# Antibody variants against an archaeal plasmid stabilization system protein

The target is a plasmid stabilization system protein from Archaea.

Target sequence: MTSFQVVVSESVRSLLADVDDKTERIIKDNLSKLESPYPGRGAGDKERLPVDGNEKYRLHIGRTWTAFYEIEDDENLVRVLEVLPIDEAHKRYGF

Starting antibody Fv, numbered sequentially along each chain: VH: QVQLVQSGAEVKKPGSSVKVSCKASGYTFTSYNIEWVRQAPGQGLEWMGIIIPRFDITDYNQRFKGRVTITADESTSTAYMELSSLRSEDTAVYYCARMYLLNDFYLDLWGQGTLVTVSS VL: DIVMTQTPLSLSVTPGQPASISCRSSQSVLLFDDDNELHWYLQKPGQSPQLLIYEGSNRASGVPDRFSGSGSGTDFTLKISRVEAEDVGVYYCMQSLYMLLTFGQGTKLEIK

Structure prediction before any mutation:
Amino acid sequence: MTSFQVVVSESVRSLLADVDDKTERIIKDNLSKLESPYPGRGAGDKERLPVDGNEKYRLHIGRTWTAFYEIEDDENLVRVLEVLPIDEAHKRYGF
Amino acid sequence: QVQLVQSGAEVKKPGSSVKVSCKASGYTFTSYNIEWVRQAPGQGLEWMGIIIPRFDITDYNQRFKGRVTITADESTSTAYMELSSLRSEDTAVYYCARMYLLNDFYLDLWGQGTLVTVSS
Amino acid sequence: DIVMTQTPLSLSVTPGQPASISCRSSQSVLLFDDDNELHWYLQKPGQSPQLLIYEGSNRASGVPDRFSGSGSGTDFTLKISRVEAEDVGVYYCMQSLYMLLTFGQGTKLEIK
């Protein structure tokens, strides 16, 4: 099983600096799941997104947080692009 | 004091709609989500949906998709749940409850409940 | 959907005796290595549900220490060390791991 390196965007680093300690712990710990970034068989917290271009994914983190990420398979790298308080794929991609 | 106060009991005919209000007081309205849970007579608890007032985001139990609309008015600190196309099976007590926005994912405060009776 | 299964569904207890209620989830409700998203509520006769235990084992404010919660992952237990008359009602477990909240069927506690 290939372990991926997880890197976060500037916006995610800014969020982590701004939230309380409990929220930061929850987000950081759950982002480490992306070392195995592909969704399982129809279950769990990772999903592919139905968008154009590069394949995008989301990771659910508790009830409030959603991480949006891309997988760079050739480099064994996951880029976490955004962490938002809730999944708003339709708002983000269609408004 | 921190509380959620719901509108009064309603008697409705099949096919009509009901709108239940939930007024929050004693805390910052946008720091918490409002969740709706119902309980048919002698039955357990069933989650209906959520509104996150800070972001105006809603999500619904798929079982009620198309019949439930949840809204909030920040200026009055009030959430609303509207259930349409009522059937006798919708006879239940409807509760609002709050959950902290960022973490602490549990319902720590409940409204008093609103009985909705659907009968011919 | 995470199915929450409570046992027993009904419990009759002599005052002063212990009580134990089980809640089993169809999948783990542990938020990774953080908190179990499993909570216990008591609905006393004619009242709204009230929070009793949060995150598996923490007592809510004002809850007597004769109530305790334990367990992790899929198997959770609520214990009352000495049942009192005011403990009568229906006990529910609830999971909040995902957006869809689901409750156990409830356990009705009565005094015999």
């Amino acid at each position: 099983m290939t372990s991926f390196q997880v890197v976060v965007s500037e916006s995610v680093r800014s969020l982590l600096a701004d939230v309380d300690d409990k929220t930061e712990r929850i987000i950081k710990d759950n982002l480490s799941k992306l070392e195995s970034p592909y969704p399982g068989r129809g279950a769990g917290d990772k999903e592919r997104l139905p968008v154009d271009g590069n394949e995008k994914y989301r990771l659910h983190i508790g009830r409030t947080w959603t991480a949006f990420y891309e997988i760079e398979d050739d480099e064994n790298l996951v880029r976490v692009l955004e962490v938002l308080p809730i999944d708003e794929a339709h708002k983000r991609y269609g408004f | 004091q921190v509380q959620l106060v719901q509108s009064g009991a309603e008697v409705k005919k099949p096919g009509s709609s009901v709108k239940v209000s939930c007024k929050a007081s004693g805390y910052t309205f946008t720091s918490y989500n409002i969740e709706w849970v119902r309980q048919a007579p002698g039955q357990g608890l069933e989650w209906m949906g959520i509104i996150i007032p800070r972001f105006d985001i809603t999500d619904y139990n798929q079982r009620f998709k198309g019949r439930v609309t949840i809204t909030a008015d920040e200026s009055t600190s009030t959430a609303y749940m509207e259930l349409s196309s009522l059937r006798s099976e919708d006879t239940a007590v409807y509760y609002c409850a709050r959950m902290y926005l960022l973490n602490d994912f549990y319902l720590d405060l409940w409204g008093q409940g609103t009985l909705v009776t659907v009968s011919s | 959907d995470i199915v929450m299964t409570q046992t027993p569904l009904s419990l009759s207890v002599t005052p002063g005796q212990p009580a134990s209620i089980s809640c089993r989830s169809s999948q783990s409700v542990l938020l990774f290595d953080d908190d179990n998203e499993l909570h216990w509520y008591l609905q006393k006769p004619g009242q709204s549900p009230q929070l009793l235990i949060y995150e598996g084992s923490n007592r809510a404010s004002g809850v007597p220490d004769r109530f305790s919660g334990s367990g992790s992952g899929t198997d959770f237990t609520l214990k009352i060390s000495r049942v009192e008359a005011e403990d009568v009602g229906v006990y529910y477990c609830m999971q909040s791991l995902y957006m869809l909240l689901t409750f156990g069927q409830g356990t009705k506690l009565e005094i015999k």

All structures and binding changes here come from a prediction model's view of each interface, not from measurement.

## CDR-L1 and the heavy-chain loops

What does L to I at position L:31 do (L: and H: mark the antibody's light and heavy chains; target residues have no prefix)? Predicted binding is reduced relative to the starting design, which remains the template, the best design so far. Leucine rests against N30 and G62, whereas the isoleucine variant cannot be placed reliably. Branching nearer the backbone may fit poorly here.

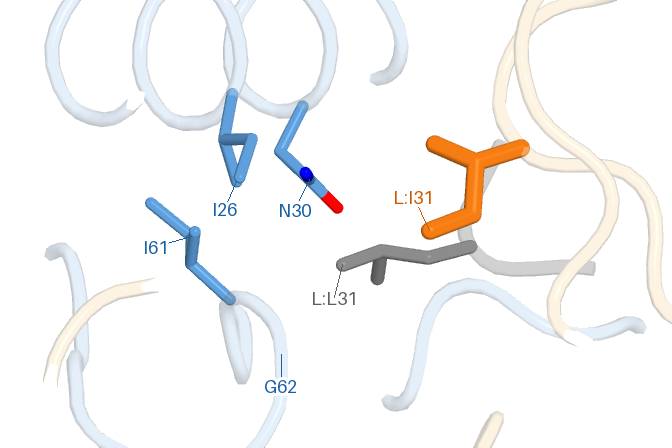
L to I at position L:31, with the old side chain gray, the new one orange, and target residues I26, N30, I61 and G62 blue. In every panel, a dashed line is a polar contact in that particular model; only those that persist from model to model count as bonds in the text.

How does I to F at position H:57 fare? Predicted affinity increases, and this variant becomes the template. Both side chains lie against I86, so the larger ring may simply cover that hydrophobic residue better.

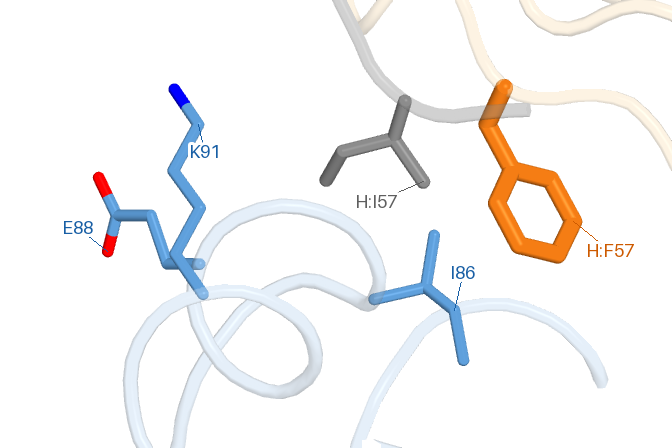
I to F at position H:57, near I86, E88 and K91.

What about N to D at position H:103? Predicted binding is much weaker. The asparagine hydrogen-bonds to T23 and leans on K22, but aspartate yields no dependable pose. One possible cause is repulsion from nearby D20.

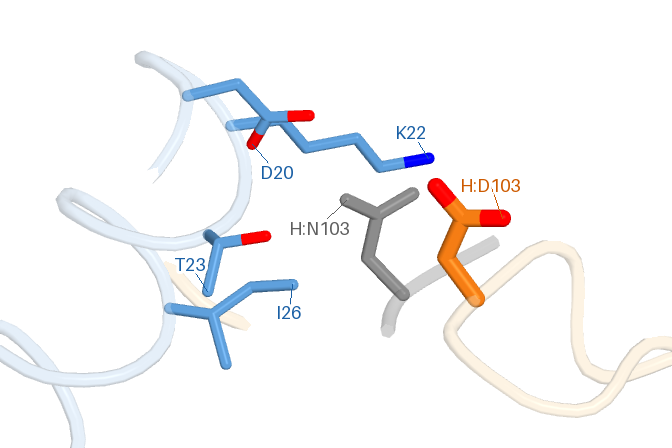
N to D at position H:103, near D20, K22, T23 and I26.

What happens with F to S at position H:55 together with D to N at position L:34? The pair comes out far ahead in the prediction, and both mutations enter the template. Phenylalanine touches P85 and D87, while serine hydrogen-bonds to D87. Its neighbors close in too: H:R54 gains a salt bridge to D87, and H:I52 and H:F57 settle against it.

At L:34, asparagine makes no lasting contact, giving up a salt bridge to R25 but removing a negative charge beside D29. This variant alone cannot divide the credit.

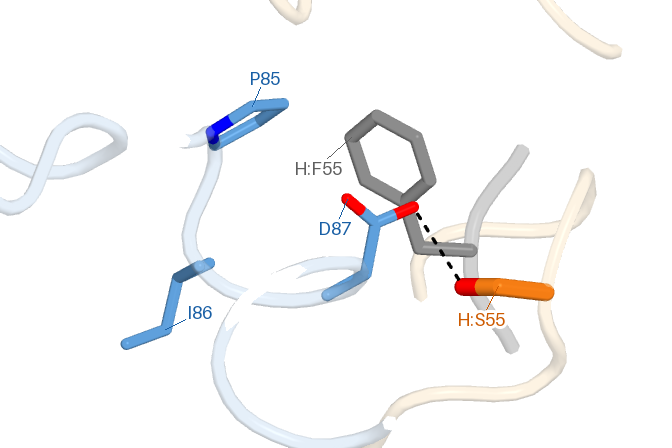
F to S at position H:55, near P85, I86 and D87.

And E to P at position H:35, combined with L to I at position L:31? Predicted affinity decreases sharply, with no trustworthy pose. In the template, H:E35 forms a salt bridge with R63, and L:L31 contacts N30, G62 and K33. Proline cannot make that bridge and may distort the backbone, though the isoleucine, unfavorable earlier, may share the blame.

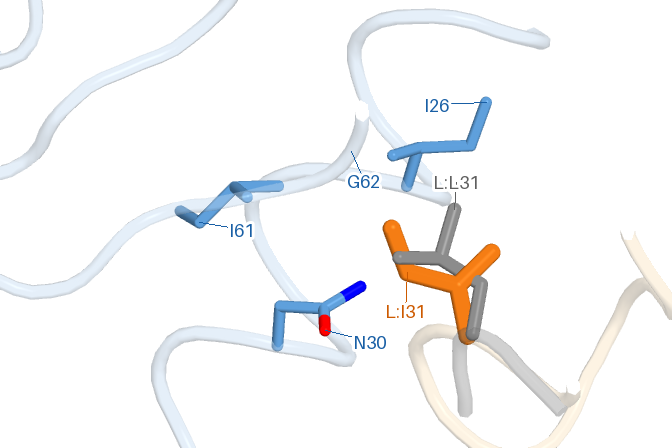
L to I at position L:31, with the variant overlaid on the template's pose near I26, N30, I61 and G62.

## The CDR3 loops

Does Y to W at position L:98 matter? Predicted binding is essentially unchanged, so the template keeps tyrosine. Tryptophan loses a hydrogen bond to the A43 backbone but retains the one from its own backbone to R63, suggesting the A43 bond adds little.

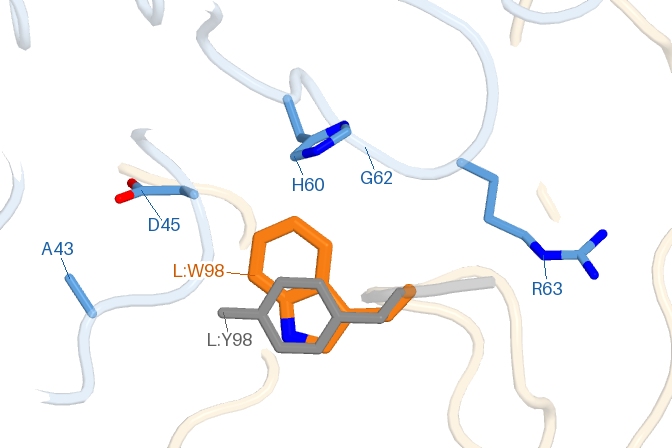
Y to W at position L:98, near A43, D45 and R63.

Where does N to Y at position H:103 land? It comes out behind in the prediction. Tyrosine still touches K22, and L:Y98 picks up contact with D45, but the asparagine's hydrogen bonds to D20 and T23 disappear. A small, neutral amide seems to suit this spot better than either a ring or an acid.

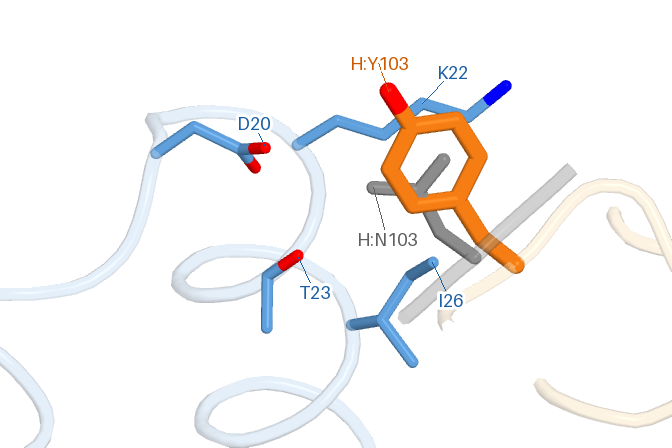
N to Y at position H:103, near D20, K22, T23 and I26.

What follows from L to E at position H:101? Predicted binding is weaker. Either residue hydrogen-bonds to T64 through its backbone, so the contacts leave the loss unexplained.

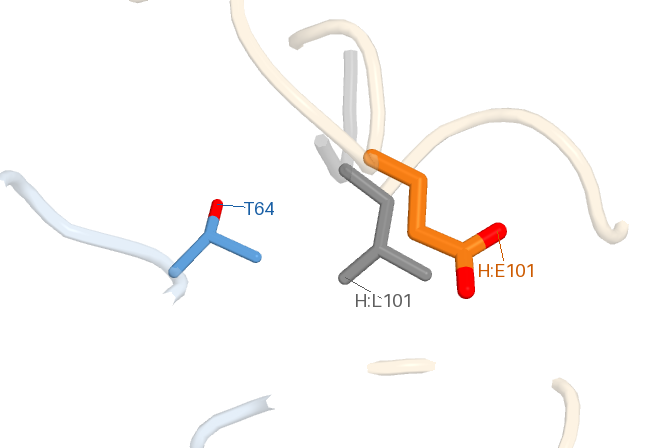
L to E at position H:101, near T64.

## CDR-H2 and the acidic patch

What is the effect of I to K at position H:52? Predicted affinity decreases steeply. Lysine touches D87, as isoleucine does, but forms no salt bridge, and H:R54 loses its own bridge to D87. A second positive charge may displace the arginine.

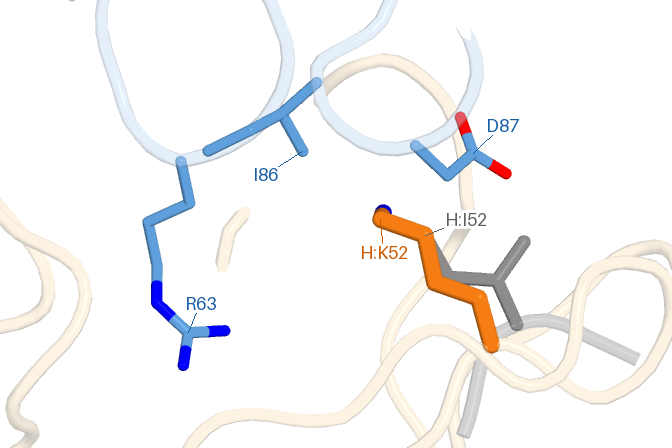
I to K at position H:52, near R63, I86 and D87.

How about R to G at position H:54? This variant falls far behind in the prediction. Arginine pairs with both D87 and E88, while glycine holds on to neither. Losing those salt bridges probably outweighs a new contact between L:F32 and A43.

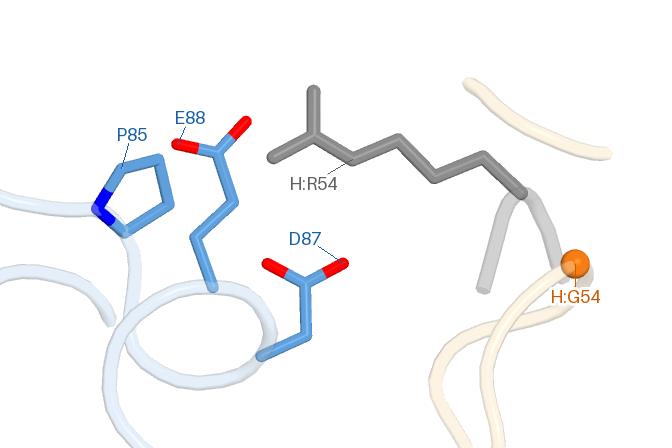
R to G at position H:54, near P85, D87 and E88.

## The light-chain loops and CDR-H2

What does S to E at position L:96 bring? Predicted binding is greatly reduced. Serine only grazes R63, and glutamate presses against it without forming a salt bridge. Meanwhile, L:L31 loses contact with G62, L:F32 with D29, and L:D35 with R25. The longer side chain may push CDR-L1 out of place.

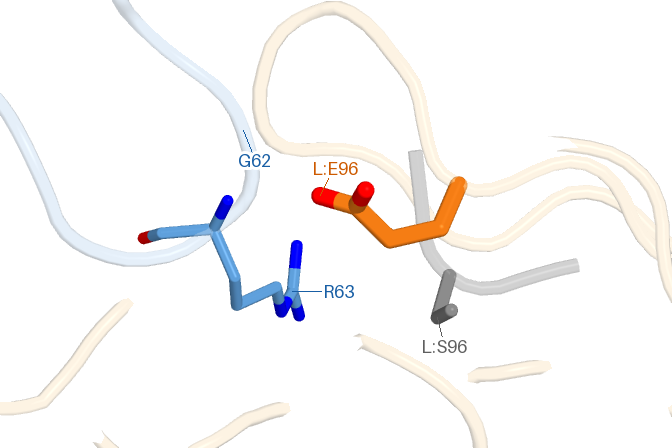
S to E at position L:96, near G62 and R63.

How does L to Y at position L:31 compare? Predicted binding is far weaker. Tyrosine keeps the contacts with N30 and G62, adds hydrogen bonds to both, and reaches I26. However, leucine's backbone hydrogen bond to K33 is gone, and H:F105 parts from T64. Taken with the isoleucine result, this suggests that leucine's shape matters more than extra contacts.

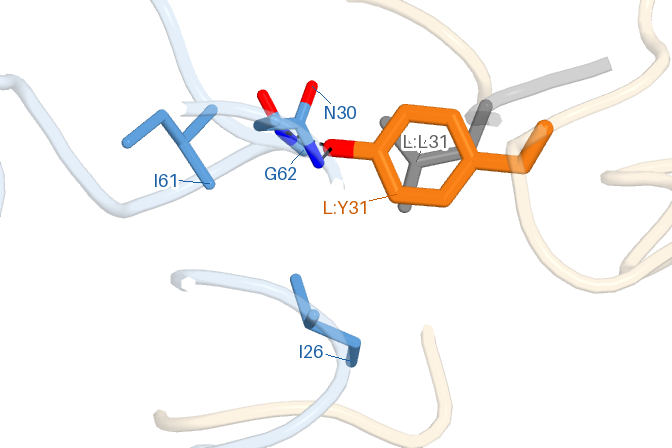
L to Y at position L:31, near I26, N30, I61 and G62.

What comes of F to G at position L:32? Predicted binding is improved, and glycine joins the template. The ring's contacts with D29 and K33 give way to a hydrogen bond from the glycine backbone to N30. A smaller, more flexible residue may let the loop approach this polar helix more closely.

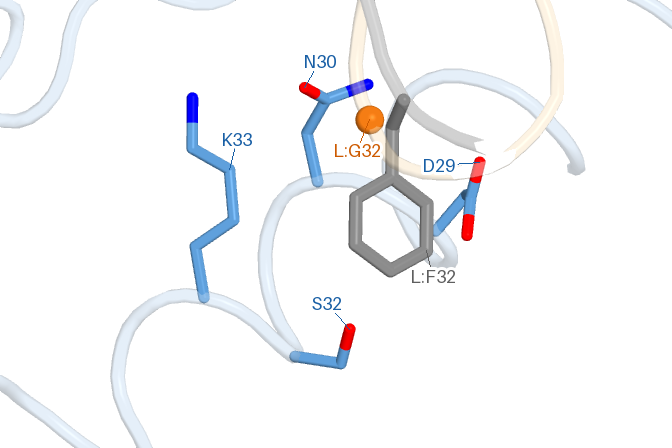
F to G at position L:32, near D29, N30, S32 and K33.

What about Y to Q at position L:98? Predicted affinity stays about level, and the template is retained. Contact with A43 is lost while the backbone hydrogen bond to R63 persists. As with tryptophan, the main chain appears to do the work.

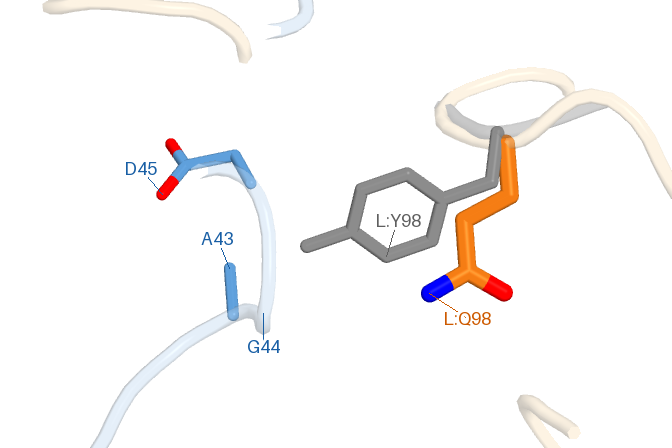
Y to Q at position L:98, near A43, G44 and D45.

And S to F at position H:55, paired with Y to Q at position L:98? Predicted affinity decreases, so neither is kept. Glutamine again loses A43 and keeps its backbone bond to R63. Since it changes little alone, phenylalanine is the likely cause. The ring regains P85 but sacrifices serine's hydrogen bond to D87, and H:I52, H:R54 and H:F57 all lose D87 too. Bulk here apparently keeps the loop from gathering around that aspartate.

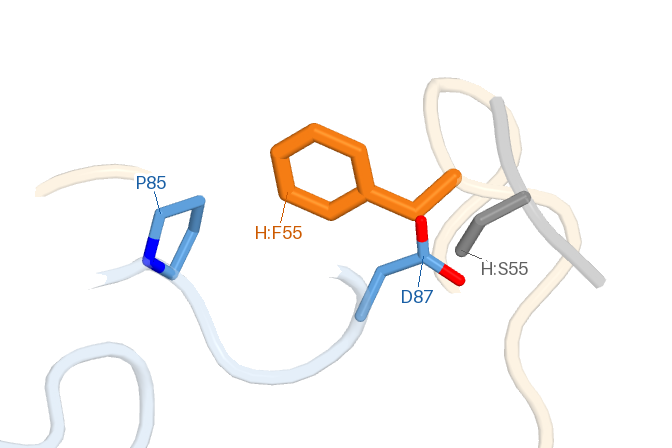
S to F at position H:55, near P85 and D87.

## The whole interface

The best design comes out far ahead of the start in the prediction. It carries F to S at position H:55, I to F at position H:57, F to G at position L:32, and D to N at position L:34.

Its sequence: VH: QVQLVQSGAEVKKPGSSVKVSCKASGYTFTSYNIEWVRQAPGQGLEWMGIIIPRSDFTDYNQRFKGRVTITADESTSTAYMELSSLRSEDTAVYYCARMYLLNDFYLDLWGQGTLVTVSS VL: DIVMTQTPLSLSVTPGQPASISCRSSQSVLLGDNDNELHWYLQKPGQSPQLLIYEGSNRASGVPDRFSGSGSGTDFTLKISRVEAEDVGVYYCMQSLYMLLTFGQGTKLEIK

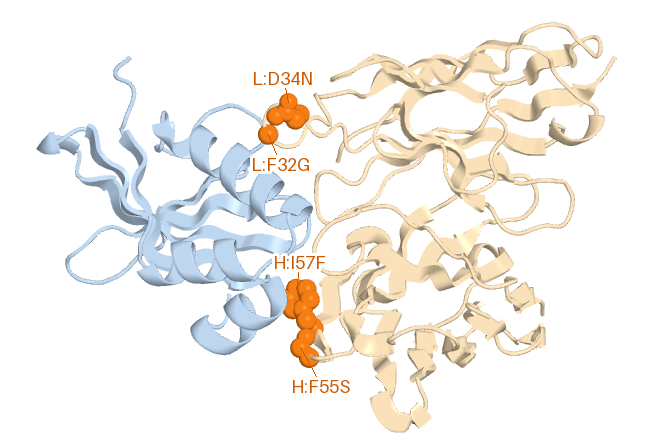
The final complex, with the target pale blue, the antibody pale orange, and side chains that differ from the start as orange spheres.

The predictions favor a binder that surrounds D87, with arginine at H:54, a small hydrogen-bonding residue at H:55 and isoleucine at H:52. An aromatic ring at H:57 also covers I86 and H90.

In the center, the favored design pairs H:E35 with R63 and uses CDR3 backbone hydrogen bonds to hold R63, T64 and W65. The side chain at L:98 can vary, whereas H:101 prefers leucine to glutamate.

Along the target's helix, acidic H:D104 and L:E55 meet K22, and L:D35 meets R25, though none is varied here. The predictions favor a neutral amide at H:103, leucine at L:31 and glycine at L:32. L:N34 ends up hydrogen-bonded to D29, but its separate contribution is untested.

They disfavor proline at H:35, at least alongside isoleucine at L:31, and bulky rings at H:55, H:103 and L:31. They also disfavor lysine at H:52 and acids at H:103 or L:96, even though each has an opposite charge nearby on the target.